User: The target is a 4Fe-4S ferredoxin-type domain-containing protein, possibly a single domain of it, and the binder is a 116-residue nanobody.

Target sequence: MPKYGLLIDYDFCTGCHVCEVACKQEHNRPPGDWGIHVMEVEPKIAGGKLYYFPFPTDHCNLCGKRIAKGLQPACVQHCQANVMKFGKIEELINYIQGKTKTVLWVPH

Starting nanobody: QLQLVESGGGLVQAGGSMRLSCAASGSIIDYPVGWHRQAPGKQRELVAAIFDDVTDYDDSVKGRFTISRDNTKNTVYLQMNSLKVEDTAVYYCARHDYIDNRWSYWGQGTQVTVSS

Folding the sequences together gives this model.
């Protein structure tokens, strides 16, 4: 049973792409290999607002080595808008209450 | 409130081995747990950590120390081999809290003294 995930409140994502760079540097990923990739949803499709969505990919491993050392996943630590949270699924669910446009992503 | 209790410390000769235990009064299975040490006059440092099946070690102890966990006993261990005088310190176990992003629960520590 999966135990951990990322909570992503994309309503406030600014599209800075720092999460992408942080993940690449942490895992020494080559060009074109994304552990997380920021997607853009244009206003015409999304009700008049430009949205950015940090999308974790199948390459995401939740930064187990960082977590073991008491660090956050690289994308979480470097997100300036603080839109991502790592934790246990059962604890993260408590942070969804009262939020909109928030996604709980579970890798396995 | 979660309590952590270290045991297994004492005096040992250089080159010897020692096993430390960290017993928890509540769940530690799903959280990072780390062994930290503080030598006299030095800052506390993380020497070994475990999260799920992932372990990590400080370079100064890599290959000599092994962290493990027994989930049925809610206990984390530190096996210390090939001990050196510079390993002398008070050893603490701690559990990391993801939400507060800090080591939130600490034991009282156990003294390890390595004599030459």
């Amino acid at each position: 049973m999966p135990k951990y995930g990322l909570l992503i409140d994309y309503d406030f994502c600014t599209g800075c792409h720092v999460c992408e760079v942080a993940c690449k540097q942490e895992h020494n990923r080559p060009p074109g290999d994304w552990g997380i990739h920021v997607m853009e949803v244009e206003p015409k499709i999304a009700g008049g607002k430009l949205y950015y969505f940090p999308f974790p990919t199948d390459h995401c491993n939740l930064c187990g080595k960082r977590i073991a050392k008491g660090l956050q996943p690289a994308c979480v630590q470097h997100c300036q808008a603080n839109v991502m949270k790592f934790g246990k699924i059962e604890e993260l669910i408590n942070y969804i209450q009262g939020k909109t446009k928030t996604v709980l992503w579970v890798p396995h | 409130q979660l309590q952590l209790v270290e045991s297994g410390g004492g005096l040992v000769q250089a080159g010897g081995s020692m096993r430390l235990s960290c017993a928890a009064s509540g769940s530690i299975i799903d959280y990072p747990v780390g062994w930290h040490r503080q030598a006299p006059g030095k800052q506390r440092e993380l020497v070994a950590a475990i999260f799920d099946d992932v372990t990590d070690y400080d370079d100064s102890v890599k290959g000599r120390f092994t962290i493990s966990r027994d989930n049925t006993k809610n206990t984390v261990y530190l096996q210390m081999n090939s001990l050196k005088v510079e390993d002398t310190a008070v050893y603490y176990c701690a559990r990391h809290d993801y939400i507060d992003n800090r080591w939130s629960y600490w034991g009282q520590g156990t003294q390890v003294t390595v004599s030459s």

Where do the two meet?

Advisor: The site is rich in lysine. It spans the target's G64–K69 helix, the following loop, strand residues Y4 and K85–K88, nearby K3, and a helix bearing E91 and Y95. All three nanobody CDRs take part, along with framework residue L46. Numbering runs sequentially along each chain rather than following an antibody scheme. Every structure and effect described here is computed by a prediction model, not measured.

User: What does H96→D do in the nanobody's CDR3?

Advisor: It ranks worse than the parent sequence, meaning the best design so far, and is dropped. H96 rests against target G70 and hydrogen-bonds to its backbone. The variant has no reliably modelled pose, but a shorter, negatively charged aspartate plausibly cannot reproduce that pairing.

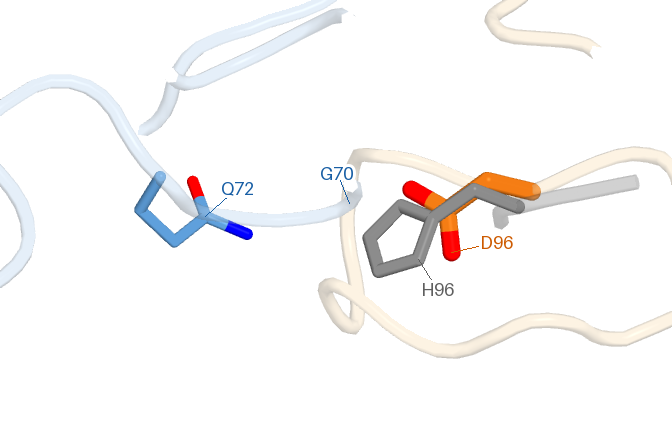
H96→D near target G70 and Q72, with the old side chain gray, the new one orange and target residues blue. Throughout, dashed lines are the polar contacts of just the one model drawn; a bond that most other predictions lack is treated as absent in the text.

User: And F51→V in CDR2?

Advisor: Predicted affinity decreases sharply. F51 lies against target Y4, I67 and A68, a hydrophobic patch joining strand and helix. With valine the nanobody cannot be placed with confidence, perhaps because the small side chain fails to span that patch.

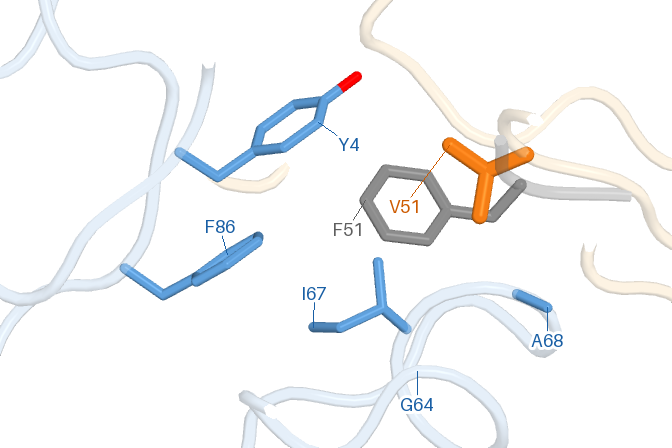
F51→V overlaid on the parent pose, with target Y4, G64, I67, A68 and F86.

User: How does P32→T in CDR1 fare?

Advisor: It is predicted to be tolerated, ranking about level, and is not adopted. Proline touches target I67 and A68. Threonine keeps the A68 contact and hydrogen-bonds to the I67 backbone, while binder V54 shifts from target G64 and K65 to A68. The gains and losses may cancel.

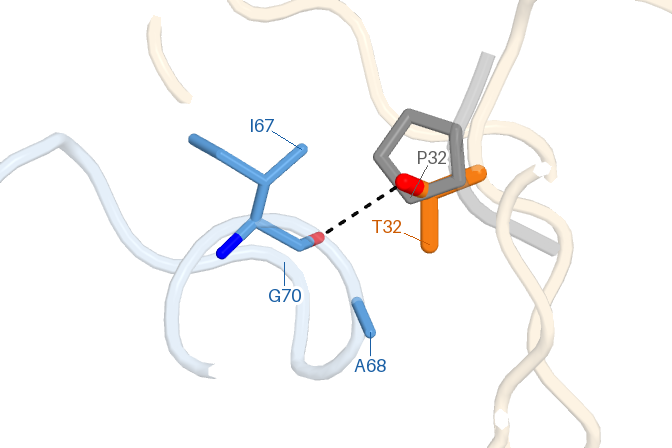
P32→T beside target I67, A68 and G70.

User: What about Y31→Q + Y98→S, in CDR1 and CDR3?

Advisor: The pair is predicted to be highly damaging. In the parent, Y31 leans on target K88 and hydrogen-bonds to E91, while Y98 covers target Y4 and F86–K88. The variant yields no dependable pose. Losing two aromatic rings probably removes much contact surface, though the effect cannot be assigned to either substitution.

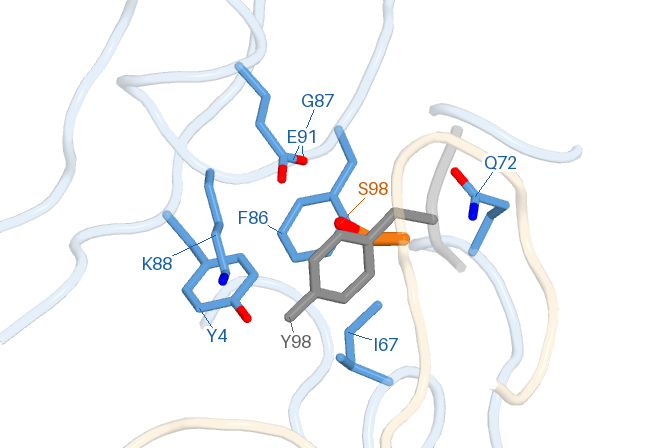
Y98→S with target Y4, I67, Q72, F86, G87, K88 and E91.

User: What happens with V54→A in CDR2?

Advisor: This is predicted to weaken binding. Valine reaches target G64 and K65, whereas alanine reaches only G64, and the backbone hydrogen bond between binder T55 and target K65 also disappears. A methyl group seems too small to cover this end of the helix.

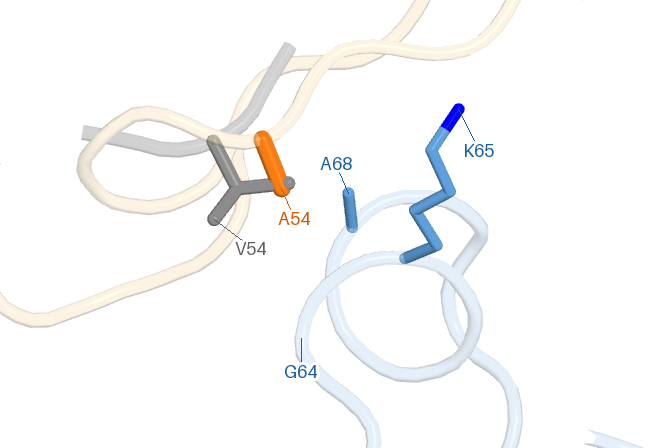
V54→A beside target G64, K65 and A68.

User: And P32→F?

Advisor: It ranks far worse. Proline sits directly against target I67 and A68, and the phenylalanine variant has no trustworthy pose. Since threonine is tolerated here, the likely problem is too little room for a large ring.

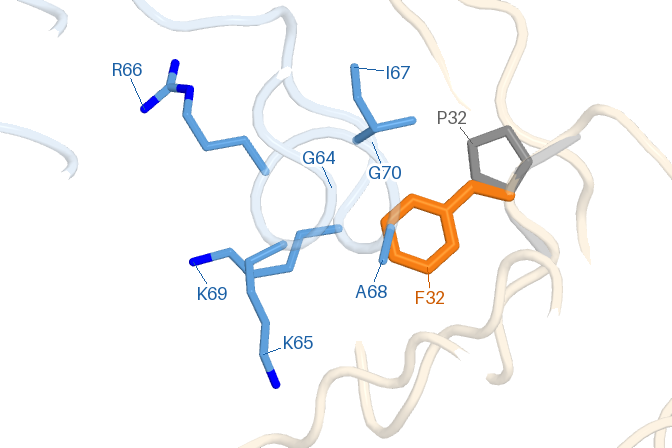
P32→F overlaid on the parent pose, with target residues G64 through G70.

User: Does T55→N in CDR2 change anything?

Advisor: Predicted affinity is essentially unchanged, and the parent keeps threonine. Both residues make a backbone hydrogen bond with target K65, which suggests that the side chain matters little in this exchange.

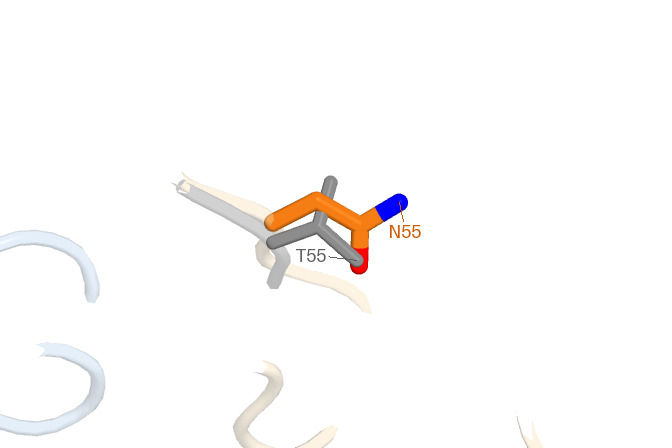
T55→N, with no target residue near enough to be drawn.

User: What does V54→Y do?

Advisor: It is predicted to strengthen binding, and the variant becomes the parent sequence. Tyrosine contacts target G64 and K65, just as valine does, although binder T55 loses its backbone hydrogen bond to K65. A broad ring may cover the exposed glycine backbone and the lysine's hydrocarbon stem more fully.

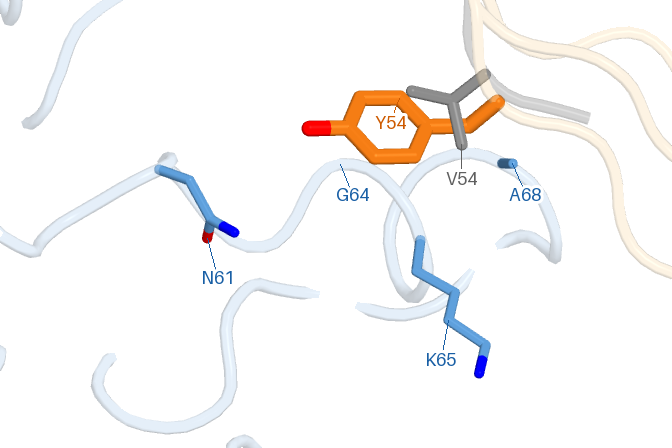
V54→Y near target N61, G64, K65 and A68.

User: How about Y54→E + H96→T?

Advisor: Together they rank far worse than the new parent. They remove the ring lying on target G64 and K65 and the histidine bonded to target G70, and no convincing pose emerges. Glutamate might seem a match for K65, but any such attraction fails to rescue the pair, whose separate effects are unknown.

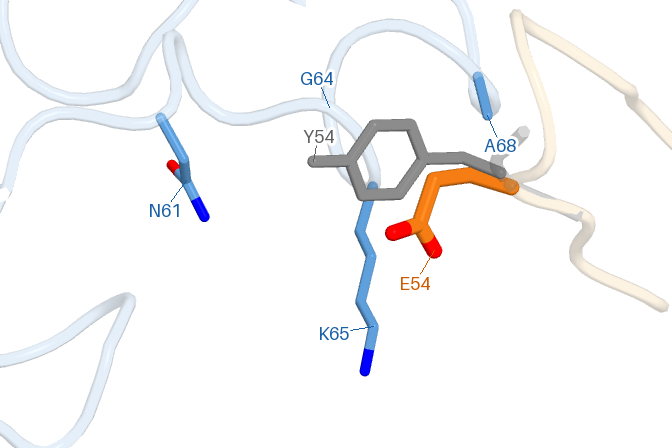
Y54→E near target N61, G64, K65 and A68.

User: And Y54→G alone?

Advisor: A large decrease in predicted affinity follows. Glycine has no side chain to offer target G64 and K65 and may also loosen CDR2, though the variant's pose is too uncertain to tell. Among single substitutions here, size tracks the ranking: tyrosine beats valine, which beats alanine.

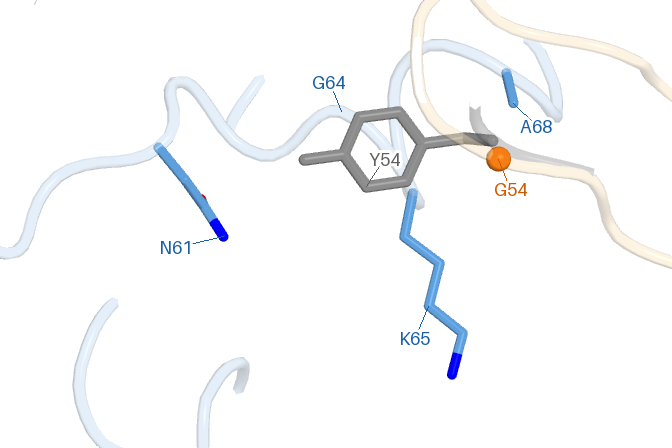
Y54→G overlaid on the parent pose, with target N61, G64, K65 and A68.

User: What is the effect of F51→Y?

Advisor: It is predicted to be very damaging. The ring still meets target Y4, I67 and A68 but no longer G64. Binder Y31 loses its hydrogen bond to target E91, and binder Y98 shifts toward target I67 and G70. The added hydroxyl may be hard to accommodate in this hydrophobic patch, although the contacts only partly explain so large an effect.

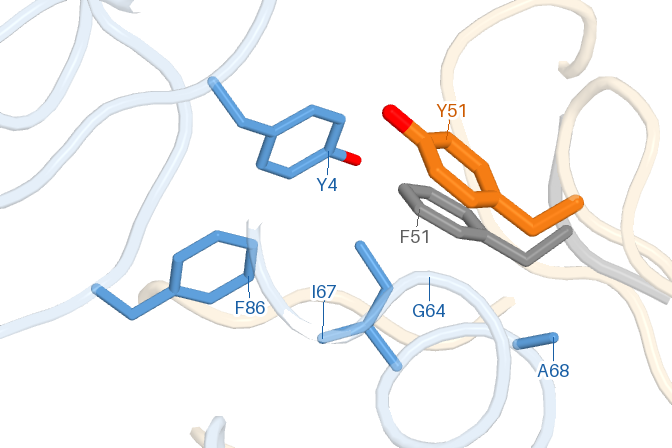
F51→Y among target Y4, G64, I67, A68 and F86.

User: What about D30→K in CDR1?

Advisor: This variant ranks far worse. D30 forms salt bridges with target K3 and K88, plus a backbone hydrogen bond with Y4. The variant cannot be positioned reliably, and repulsion from placing a positive charge beside two lysines is the natural inference.

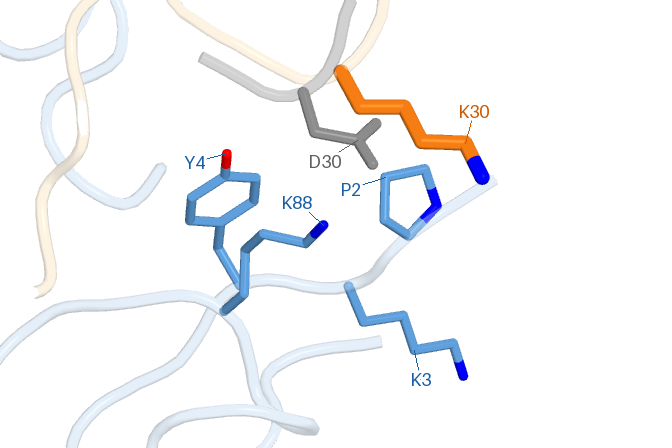
D30→K near target P2, K3, Y4 and K88.

User: How does D52→Y + Y54→Q in CDR2 fare?

Advisor: Predicted affinity increases, and both substitutions enter the parent sequence. D52 has no consistent target contact, whereas Y52 lies against target M1 and P2 and hydrogen-bonds to the P2 backbone. Q54 keeps target G64 but lets go of K65. Elsewhere, binder F51 gains target M1, and target K88 trades its salt bridge with binder D30 for a hydrogen bond with Y31. Extending the interface to the target's N-terminus is a plausible cause, but this variant does not separate the two substitutions.

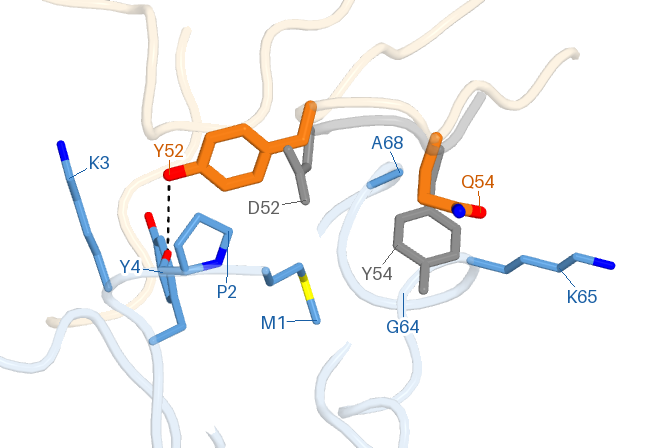
D52→Y + Y54→Q with target M1 through Y4, G64, K65 and A68.

User: What does Y98→W do?

Advisor: It is predicted to weaken binding greatly. In the current parent, Y98 hydrogen-bonds to the backbone of target I67 and L71 and nestles among those residues, G70, Q72 and F86. Tryptophan touches Y4, I67 and F86 and makes a backbone hydrogen bond with Q72, but loses both of tyrosine's bonds. The niche appears to suit a hydroxyl-tipped ring better than a larger one.

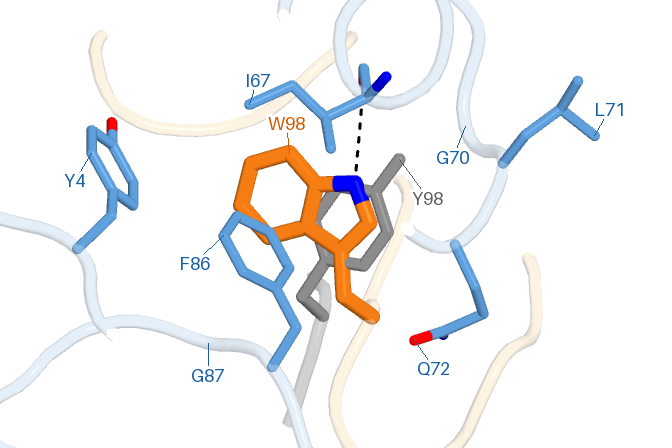
Y98→W among target Y4, I67, G70, L71, Q72, F86 and G87.

User: And Y52→I + D56→T, both in CDR2?

Advisor: The combination ranks worse. Isoleucine touches target Y4 in place of M1 and P2, so the bond to the P2 backbone goes, and binder F51 also loses M1. D56, salt-bridged to target K65 in the starting design, by now only rests against K69, as does threonine. The contacts point toward position 52 without proving it responsible.

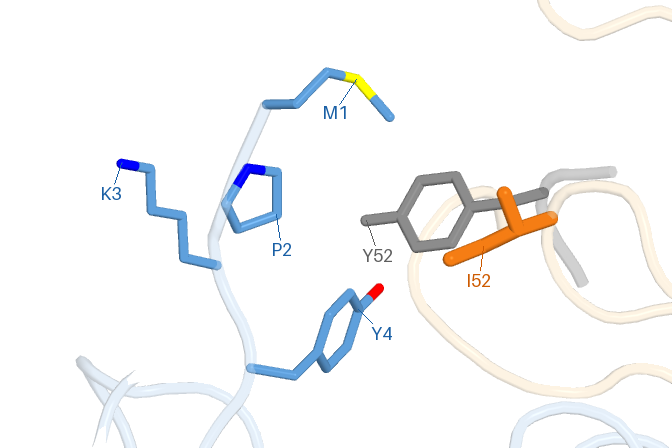
Y52→I beside target M1, P2, K3 and Y4.

User: What happens with W103→Y in CDR3?

Advisor: Predicted affinity decreases. Tryptophan lies against target K69, while tyrosine only grazes A68, K69 and G70, and binder A49 loses its K69 contact too. The larger indole is probably needed to reach the lysine.

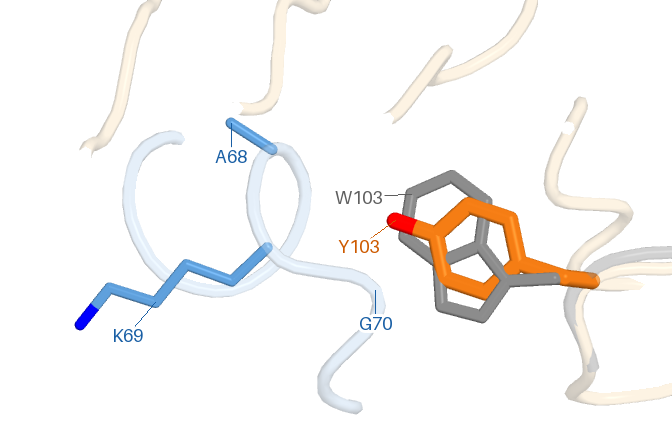
W103→Y near target A68, K69 and G70.

User: How about I99→N in CDR3?

Advisor: The substitution is predicted to be severely damaging. I99 sits against target E91 and Y95 and makes a backbone hydrogen bond with K85. Asparagine replaces these with a hydrogen bond to E91, while binder Y31 loses its own bond to E91 and Y98 loses its bond to target I67. Nonpolar bulk here may both cover the helix and steady neighbouring contacts.

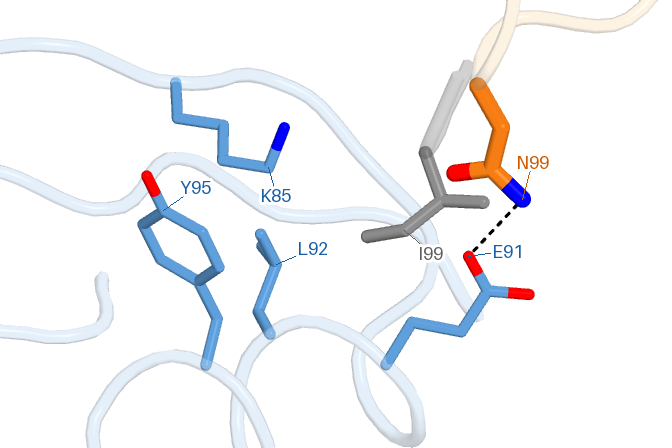
I99→N with target K85, E91, L92 and Y95.

User: What about Y52→H?

Advisor: It ranks far worse. Tyrosine engages target M1 and P2, and with histidine there is no credible pose to inspect. This single substitution shows that Y52 matters to the prediction in this parent, possibly because a smaller, more polar ring cannot both cover M1 and reach the P2 backbone.

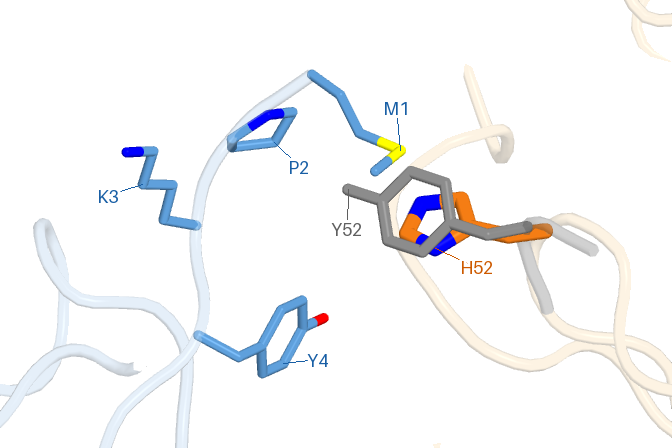
Y52→H beside target M1, P2, K3 and Y4.

User: And D56→F?

Advisor: It is predicted to be advantageous and is carried forward. Phenylalanine contacts target K69, as aspartate does, while binder A49 loses its contact with that lysine. No new partner explains the gain, but an aromatic face may suit the lysine's hydrocarbon stem better than a carboxylate that no longer forms a salt bridge.

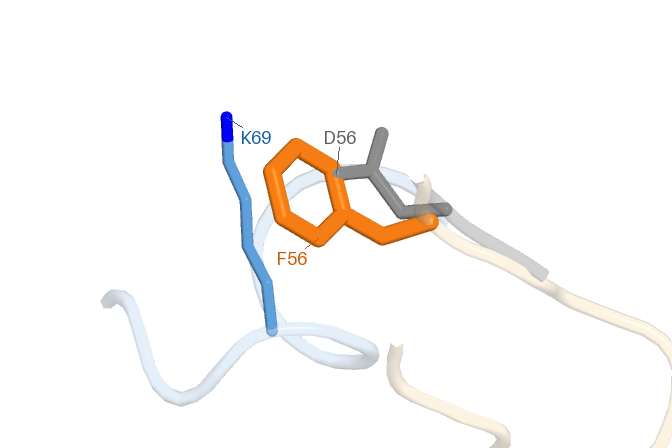
D56→F beside target K69.

User: Which design ranks best overall?

Advisor: The one carrying D52→Y + V54→Q + D56→F relative to the start, all in CDR2. It ranks far better than the starting nanobody, and its interface is modelled with confidence.

Final nanobody: QLQLVESGGGLVQAGGSMRLSCAASGSIIDYPVGWHRQAPGKQRELVAAIFYDQTFYDDSVKGRFTISRDNTKNTVYLQMNSLKVEDTAVYYCARHDYIDNRWSYWGQGTQVTVSS

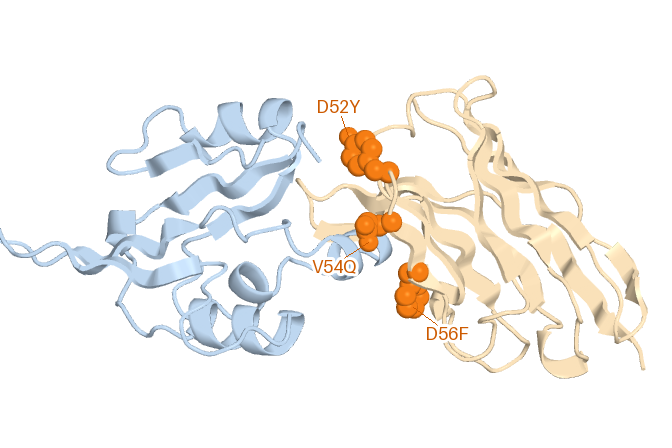
The whole final complex, with the target pale blue, the binder pale orange and side chains that differ from the start as orange spheres.

User: What does this target want from a binder?

Advisor: The predictions favor closely fitted aromatic and nonpolar side chains, supported by a few polar contacts. At the centre, they favor phenylalanine at binder position 51 against target M1, Y4, I67 and A68, and tyrosine at 98 bonding to the backbone of target I67 and L71. Around these, they prefer tyrosine at 52, which meets target M1 and Y4 in the final model, isoleucine at 99 against target E91, L92 and Y95, and the large rings of F56 and W103 against target K69.

The favored polar residues are an acidic D30 beside target K3 and H96 at the backbone of target G70. Binder Y31 hydrogen-bonds to target K88 and E91, though no variant isolates its contribution. Position 54 does best with a substantial side chain over target G64, either tyrosine or, alongside Y52, glutamine.

The predictions argue against a positive charge at 30, a bulky ring at 32, a tiny residue at 54 and a polar replacement at 99. They also warn against treating aromatic residues as interchangeable, since swapping one ring for another at 51, 52, 98 or 103 lowers predicted affinity in each variant tried.